# Side-chain changes at a minibinder interface with a putative aldolase

The target is the putative 4-hydroxy-4-methyl-2-oxoglutarate aldolase of Xanthomonas oryzae.

Target sequence: MTWTTPDLCDRYPEVTIAEPPFRHFGGRTVFCGPMVTVRCFEDNSRMRELAATPGDARVLVVDGQGSLKHALLGDQIAANAVANGWAGVLIHGGVRDVEMLASLPLGVLALAACPRRTERRDLGDVDVPVSFAGVPFVPGHWLYADANGVLVSPQPLSLDGASGSI

Starting minibinder sequence: MSPLAQAGLERLLEMVRRGESPVPIIDLIVEVKQSPRITDEDRREVYERVYERVKNIRSYRAVALVLRVLLAQL

Computed backbone of the complex, before any changes:
């Protein structure tokens, strides 16, 4: 059974749609799950910690406040996320190691690549609502992503019969 | 973890170190997880988990990176 974000929008016309400009960097371009949220600024301490814990097919949503001066995620954190069963990450910010990210079975949506890593000053907030791309991302709500875009919903959407759309 | 299940993981590490492609690595994981000689706990908690994380990786560098994380957790 497969789903697409256009089919989900057709079935759920009130669903919230995130605005571009996120690009796929990961090897998994279709992913969904309940959200875990982080708010930070040029510091990936919380993201790094969470990626090393069991993901349970959740999606890690990181509001880096749009900074493209330092990458929040590289191949090591992404490999931890794969090993721990995270479905994907959505990053309001930058990533690096994009060749390796493309080889990993993880959803990775971000604004852009940049080569410089953040410092780690043990900062950031976990499980707080974050807002970007015209959307509130609320911990525990559901995210659905494919090549067409990103949807969020307070409840899981039914995926039965979503395949084979016009 | 039982000695047989541990020996399988050590062999996987050796294959990764030698730069084996993902196909023989995944084949070994499947062989061990289907073996009647490991416990049901090791099959489910170790080899099924490892398989689910790496089954779709087609790059030796990526499979090596993920396997190192998985094996350090055991």
């Amino acid at each position: 059974m497969t789903w697409t974000t256009p089919d989900l929008c057709d079935r759920y016309p009130e669903v919230t749609i995130a605005e571009p400009p996120f690009r796929h960097f990961g090897g998994r371009t279709v992913f969904c799950g309940p959200m875990v949220t982080v708010r930070c600024f040029e510091d990936n301490s919380r993201m790094r910690e969470l990626a090393a814990t069991p993901g349970d097919a959740r999606v890690l949503v990181v509001d880096g406040q749009g900074s493209l001066k330092h990458a929040l995620l590289g191949d090591q954190i992404a490999a931890n996320a794969v090993a721990n069963g995270w479905a994907g990450v959505l990053i309001h910010g930058g990533v690096r190691d994009v060749e390796m990210l493309a080889s990993l079975p993880l959803g990775v949506l971000a604004l852009a690549a940049c080569p410089r890593r953040t410092e780690r000053r043990d900062l950031g907030d976990v499980d707080v609502p974050v807002s970007f791309a015209g959307v509130p991302f609320v911990p525990g709500h559901w995210l659905y992503a494919d090549a067409n875009g990103v949807l969020v919903s307070p409840q899981p959407l039914s995926l039965d019969g979503a395949s084979g759309s016009i | 973890m039982s000695p047989l299940a541990q020996a399988g993981l050590e062999r996987l590490l050796e294959m990764v170190r030698r730069g084996e492609s993902p196909v023989p690595i995944i084949d070994l994981i499947v062989e061990v997880k289907q073996s009647p000689r490991i416990t049901d706990e090791d099959r489910r908690e170790v080899y099924e988990r490892v398989y689910e994380r790496v089954k779709n990786i087609r790059s030796y560098r990526a499979v090596a990176l993920v396997l190192r994380v998985l094996l350090a957790q055991l």

All structures and binding outcomes described here are computed predictions, and none comes from an experiment.

## Helices 3 and 4 near target Ala83

The first design changes Arg43→Lys in helix 3 of the binder and scores far below the starting sequence, which serves as the template. Neither side chain contacts the target steadily, and the positive charge is conserved. Binder Val69 gains a contact with target Ala79 while binder Arg53 loses one with target Gly85, but these small differences do not explain so large a drop.

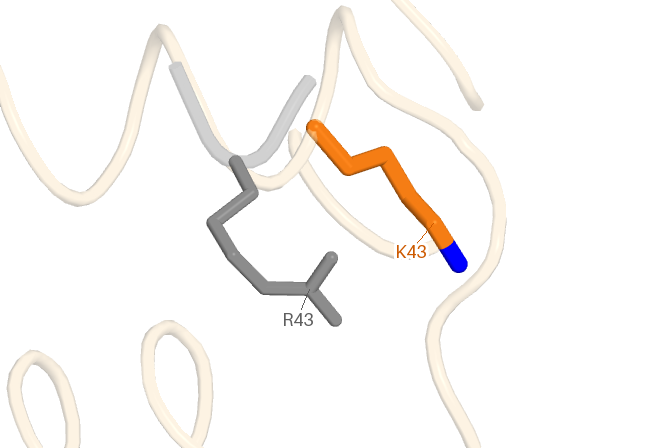
Arg43→Lys, with the old binder overlaid on the new pose and no target residue near enough to draw; close-ups show old side chains in gray, new ones in orange and target residues in blue. In every panel, a dashed line is a polar contact in that particular model; the discussion ignores those that don't recur across predictions.

Leu70→Arg, in helix 4, is predicted to strengthen binding greatly. Both side chains rest against target Ala83, but the binder settles into a different pose. Its Arg53 gives up hydrogen bonds to the backbone of target Val82 and Ala83, while in helix 2 its Pro22 meets target Ser103 and its Val23 meets target Gly27 and Ser103. The benefit probably comes from this repositioning, since arginine finds no new partner of its own. This design becomes the template.

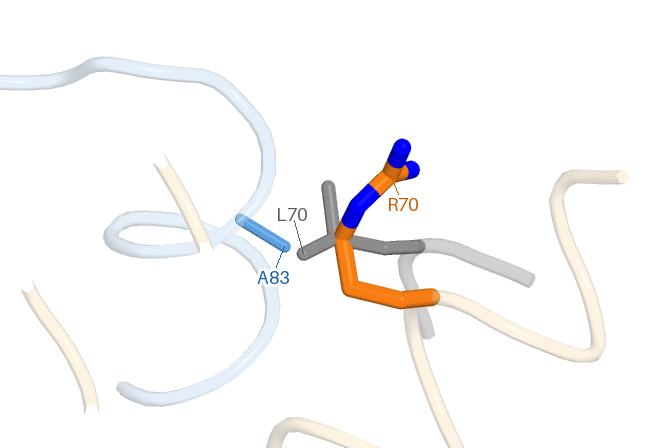
Leu70→Arg beside target Ala83.

## Helix 4 against target Asp75 and Met100

With Ala62→Met, earlier in helix 4, the design scores below the template. Alanine fits against target Met100, Ser103 and Leu104, whereas methionine leaves Ser103 and extends to target Asp75 and Ala79. Its neighbours are affected too: binder Arg61 loses target Met100, and binder Leu65 trades target Asp75 for Gln76. The longer side chain seems to gain reach at the expense of the surrounding fit.

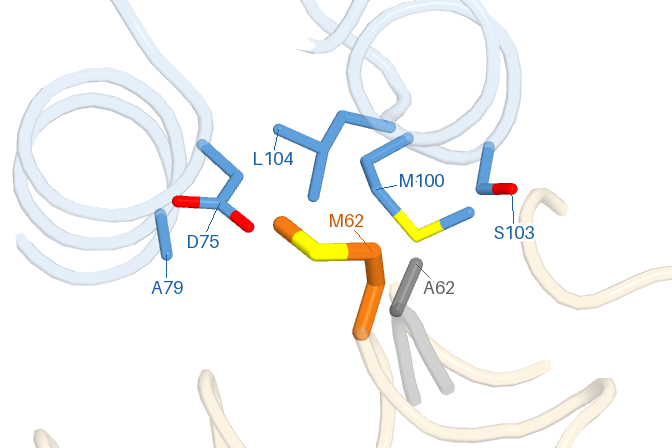
Ala62→Met among target Asp75, Ala79, Met100, Ser103 and Leu104.

Combining Ala62→Met, Leu65→Lys and Arg70→Leu is predicted to weaken binding greatly. Binder Lys65 forms a salt bridge with target Asp75 but lacks leucine's contacts with target Ala79 and Met100. The pose also shifts, restoring the backbone hydrogen bonds made by binder Arg53 and removing the contacts that binder Pro22 and Val23 had gained. This reversal points to the return of Leu70, although the other changes may share the cost.

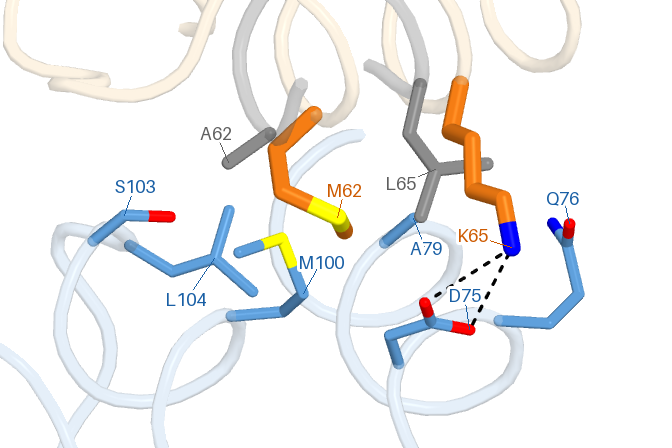
Ala62→Met and Leu65→Lys near target Asp75, Ala79, Met100 and Leu104.

A design carrying Tyr47→Trp, Ala62→Met and Leu65→Lys scores below the template. Binder Lys65 again pairs with target Asp75, here also lying along target Gln76 and Ala79, and binder Met62 keeps all of alanine's partners. In helix 2, binder Val23 leaves target Gly27 and takes over the contact with target Leu104 from binder Ile26. Trp47, in helix 3, has no stable partner on the target, and this design alone cannot assign the loss to any one change.

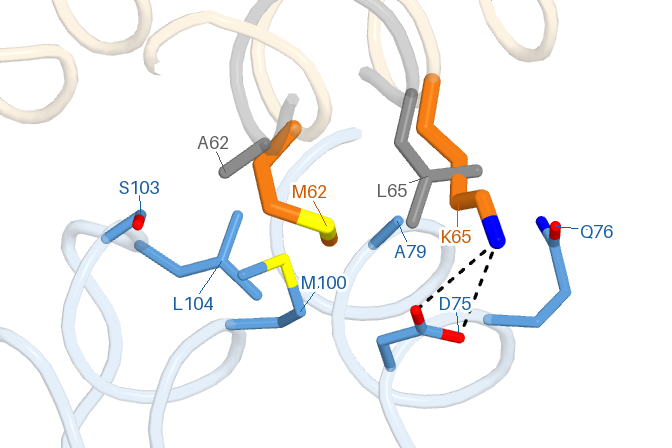
Ala62→Met and Leu65→Lys with target Asp75, Gln76, Ala79, Met100, Ser103 and Leu104.

## The contact helices and their surroundings

Leu71→Ile, in helix 4, leaves predicted binding essentially unchanged. Neither isomer holds a contact with the target, and exchanging one hydrophobic shape for another appears to be tolerated here. The template keeps leucine.

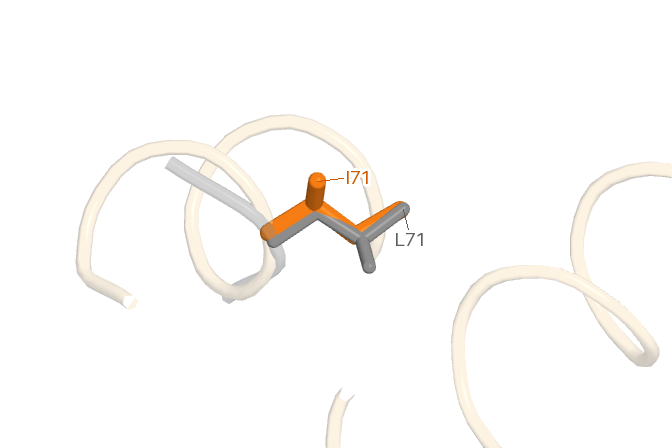
Leu71→Ile, with no target residue close enough to be drawn.

Together, Val23→Leu, Ile26→Arg and Arg70→Glu score far below the template. The binder can no longer be placed reliably, so its new contacts are unknown. In the template, its Val23 touches target Gly27, Ser103 and Pro105, its Ile26 covers target Leu104 and Pro105, and its Arg70 lies on target Ala83. A charge facing the nonpolar Leu104 and Pro105 is one plausible cause, but the added bulk at binder position 23 or the charge reversal at 70 could also be responsible.

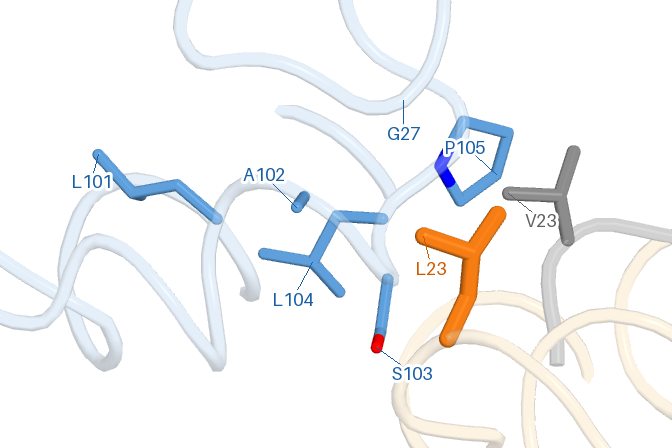
Val23→Leu, overlaid on the template's pose, near target Gly27, Ser103, Leu104 and Pro105.

On its own, Tyr47→Trp is predicted to weaken binding. Neither ring engages the target steadily, so the contacts offer no explanation, though the larger ring might disturb the binder's own packing. The result suggests that Trp47 contributes to the earlier loss seen alongside Met62 and Lys65.

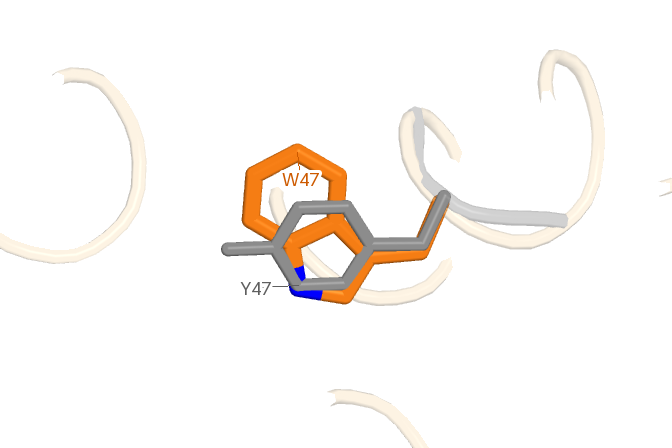
Tyr47→Trp, with no target residue within drawing distance.

The single change Ala62→Phe scores far below the template. No dependable pose emerges for this design. Alanine's methyl group already reaches target Met100, Ser103 and Leu104, so a rigid aromatic ring probably has too little room. The milder penalty for methionine fits this reading, since a flexible chain can bend away.

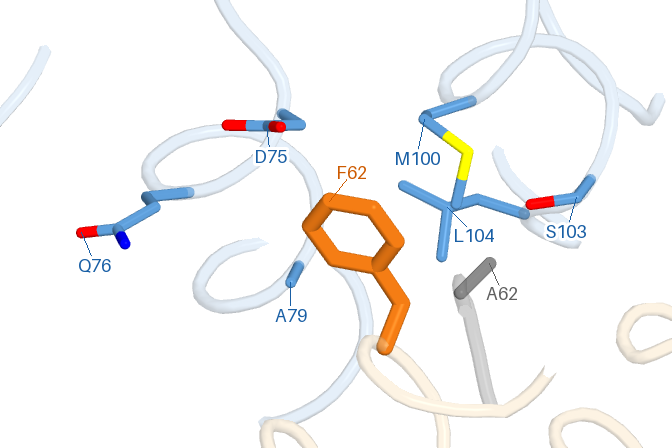
Ala62→Phe among target Asp75, Gln76, Ala79, Met100, Ser103 and Leu104.

## Along helix 4, from target Asn84 to Ser103

Near the binder's C terminus, Gln73→Leu is predicted to weaken binding. Glutamine's amide forms a hydrogen bond with target Asn84, whereas leucine has no polar group and only grazes that residue. With no other contact altered, the missing hydrogen bond is the likely cause.

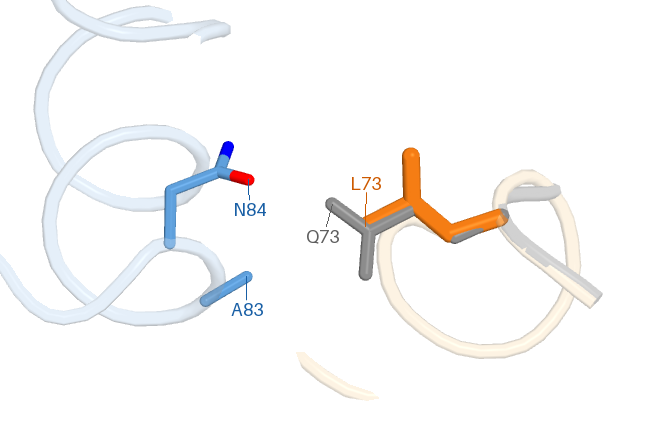
Gln73→Leu beside target Ala83 and Asn84.

The design with Ala62→Met, Leu65→Lys and Val69→Ile scores about level with the template. Binder Lys65 makes both a salt bridge to target Asp75 and a hydrogen bond to target Gln76. Binder Ile69 keeps valine's contacts with target Asn80 and Ala83 and, being one carbon larger, also reaches target Ala79, while binder Ile26 loses target Leu104. The gains may offset the cost of Met62, but neither Lys65 nor Ile69 is tested alone. None of these changes is carried forward.

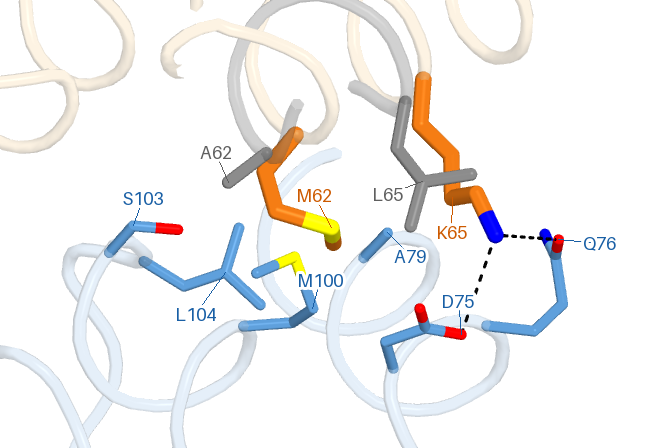
Ala62→Met and Leu65→Lys facing target Asp75, Gln76, Ala79 and Met100.

Ile26→Leu, Arg61→Met and Ala62→Ser are jointly predicted to weaken binding. Each position keeps its partners, and binder Ser62 adds hydrogen bonds to the side chain and backbone of target Ser103. Binder Leu65 and Val66 also broaden their packing, while binder Asp27 loses its contact with target Pro105. The contacts do not readily explain the decline, and they show that added hydrogen bonds need not improve a design.

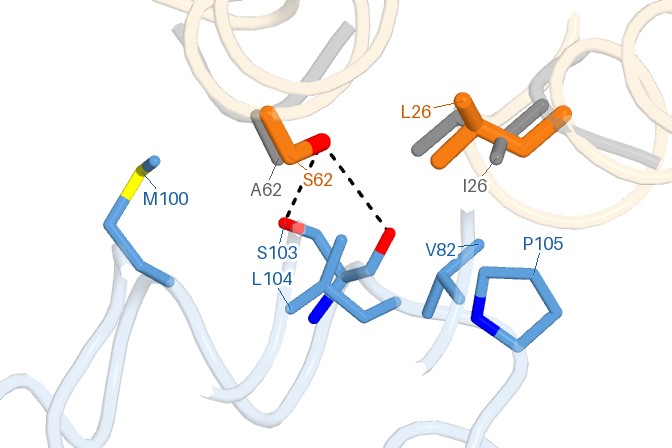
Ala62→Ser and Ile26→Leu with target Val82, Met100, Ser103, Leu104 and Pro105.

When the loop changes Ser35→Asn and Thr39→Ser accompany Arg70→Ala, the design scores far below the template. Its position on the target becomes uncertain. Neither loop residue has a steady target contact in the template, so suspicion falls on removing the arginine that lies against target Ala83. An effect on the loop's conformation cannot be excluded, however.

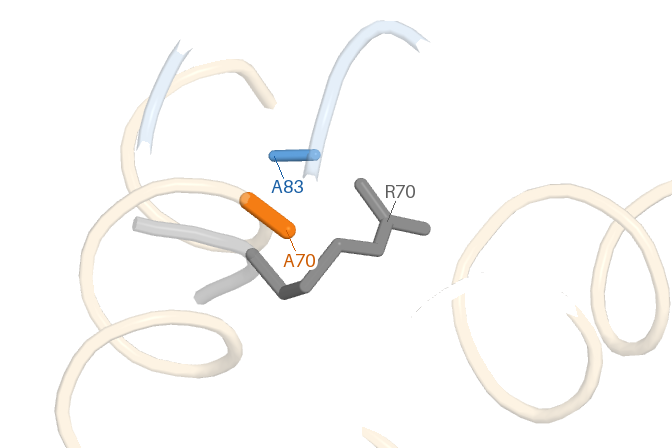
Arg70→Ala next to target Ala83.

Val30→Ser, Arg61→Lys and Ala62→Leu are predicted to weaken binding sharply. The model yields no trustworthy pose. In the template, binder Val30 only brushes target Val82, and binder Arg61 and Ala62 both touch target Met100. Crowding by a branched leucine would agree with the phenylalanine result at position 62, though the other two changes may add to it.

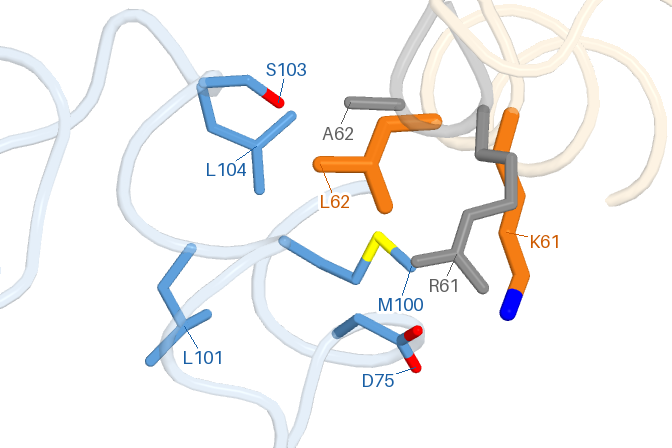
Ala62→Leu and Arg61→Lys near target Asp75, Met100, Leu101, Ser103 and Leu104.

A design with Ala62→Ile, Val69→Ser and Gln73→Tyr, all in helix 4, scores far below the template. Binder Ile62 lacks alanine's contact with target Ser103. Binder Ser69 hydrogen-bonds to target Asn80 but leaves target Ala83, and binder Tyr73 touches target Ala52 in place of the bond to target Asn84. Binder Arg61 gains a salt bridge with target Asp75, yet binder Pro22 and Val23 both shed contacts. The new polar interactions apparently cannot make up for a poorer fit along both helices.

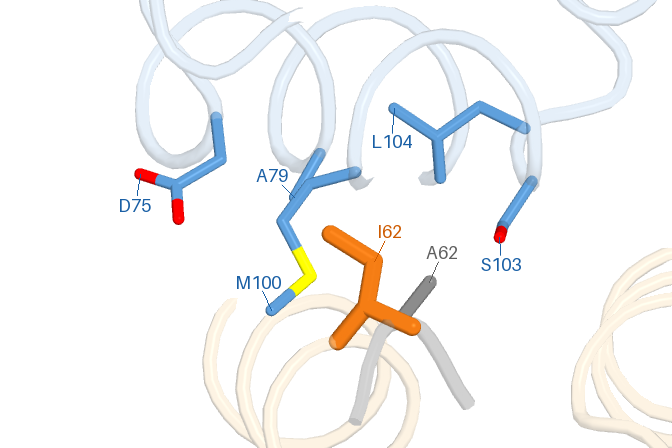
Ala62→Ile among target Asp75, Ala79, Met100, Ser103 and Leu104.

## Helix 2 and the adjoining face of helix 4

The combination of Pro22→Ser, Asp27→Ile and Ala62→Phe is predicted to weaken binding greatly. Its pose is too uncertain to interpret. In the template, binder Pro22 touches target Ser103, and binder Asp27 forms a salt bridge with target Arg28 while resting on target Pro105. Because Phe62 alone produces a similar collapse, this design says little about the two changes in helix 2.

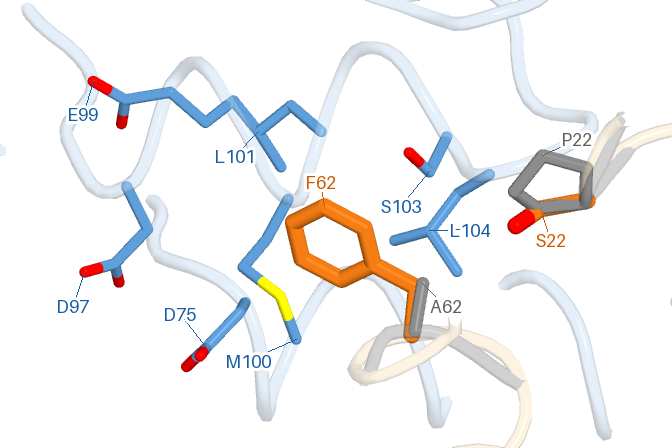
Ala62→Phe and Pro22→Ser, overlaid on the template's pose, near target Asp75, Met100, Ser103 and Leu104.

With Lys33→Arg, Arg61→Glu and Ala62→Ile, the design scores far below the template. Again the binder finds no reliable placement. The changes affect a hydrogen bond from binder Lys33 to the backbone of target Ala83, reverse a charge within reach of target Asp75, and enlarge binder residue 62. Repulsion and crowding are both plausible, but their contributions cannot be separated.

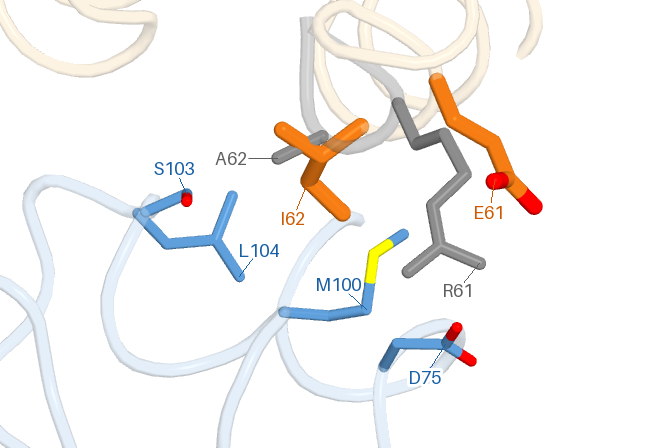
Ala62→Ile and Arg61→Glu with target Asp75, Met100, Ser103 and Leu104.

Ile26→Val, Asp27→Leu and Arg70→Ser together are predicted to strengthen binding. Binder Val26 keeps target Pro105 but releases target Leu104, and binder Leu27 stays against Pro105 without the salt bridge to target Arg28. Binder Ser70 only skims target Ala83. Elsewhere, the binder's Val30, Lys33 and Leu65 gain packing against target Val82, Ala83 and Gln76, respectively, while its Val23 loses target Gly27 and its Val69 loses target Ala83.

Leucine may suit the nonpolar proline ring better than aspartate does, and the smaller residues may let helix 2 settle closer, but no single change can take the credit. Arginine at position 70 is evidently dispensable in this setting. All three changes are kept.

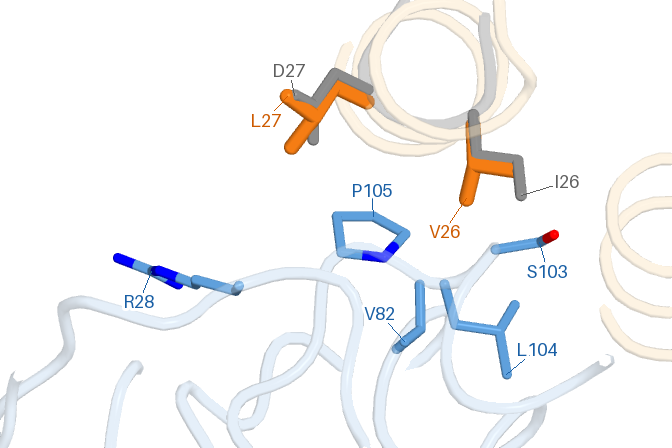
Ile26→Val and Asp27→Leu with target Arg28, Val82, Ser103, Leu104 and Pro105.

## The interface as a whole

This last design is the best overall. It differs from the start by Ile26→Val, Asp27→Leu and Leu70→Ser, scores far above it, and has a confidently predicted interface.

Final minibinder sequence: MSPLAQAGLERLLEMVRRGESPVPIVLLIVEVKQSPRITDEDRREVYERVYERVKNIRSYRAVALVLRVSLAQL

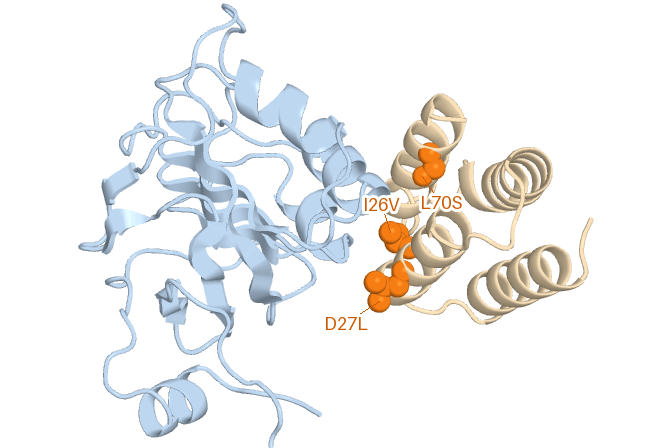
The whole final complex, with the target in pale blue, the binder in pale orange and the side chains that differ from the start as orange spheres.

The predictions favor a binder that lays both helix 2 and helix 4 on the target, mainly through small and medium nonpolar side chains. In helix 2, binder Pro22, Val23, Val26 and Leu27 cover target Ser103 and Pro105, and binder Val30 meets target Val82. In helix 4, binder Arg61 and Ala62 sit against target Met100, while binder Leu65, Val66 and Val69 follow the target helix from Asp75 to Asn80. Two polar side chains complete the surface: binder Lys33 bonds to the backbone of target Ala83, and binder Gln73 to target Asn84.

The clearest preference is for alanine at binder position 62. Methionine and especially phenylalanine score below it as single changes, and no combination that replaces it scores above its template. Position 73 favors hydrogen-bonding glutamine over leucine. Position 70 appears to influence the pose and to depend on context: arginine and serine occur in the favored designs, whereas leucine, alanine and glutamate occur in much poorer ones, the last two only alongside other changes. The predictions also argue against Arg43→Lys and Tyr47→Trp, even though neither binder position contacts the target steadily, and against giving up the packing of the two helices for an extra salt bridge or hydrogen bond.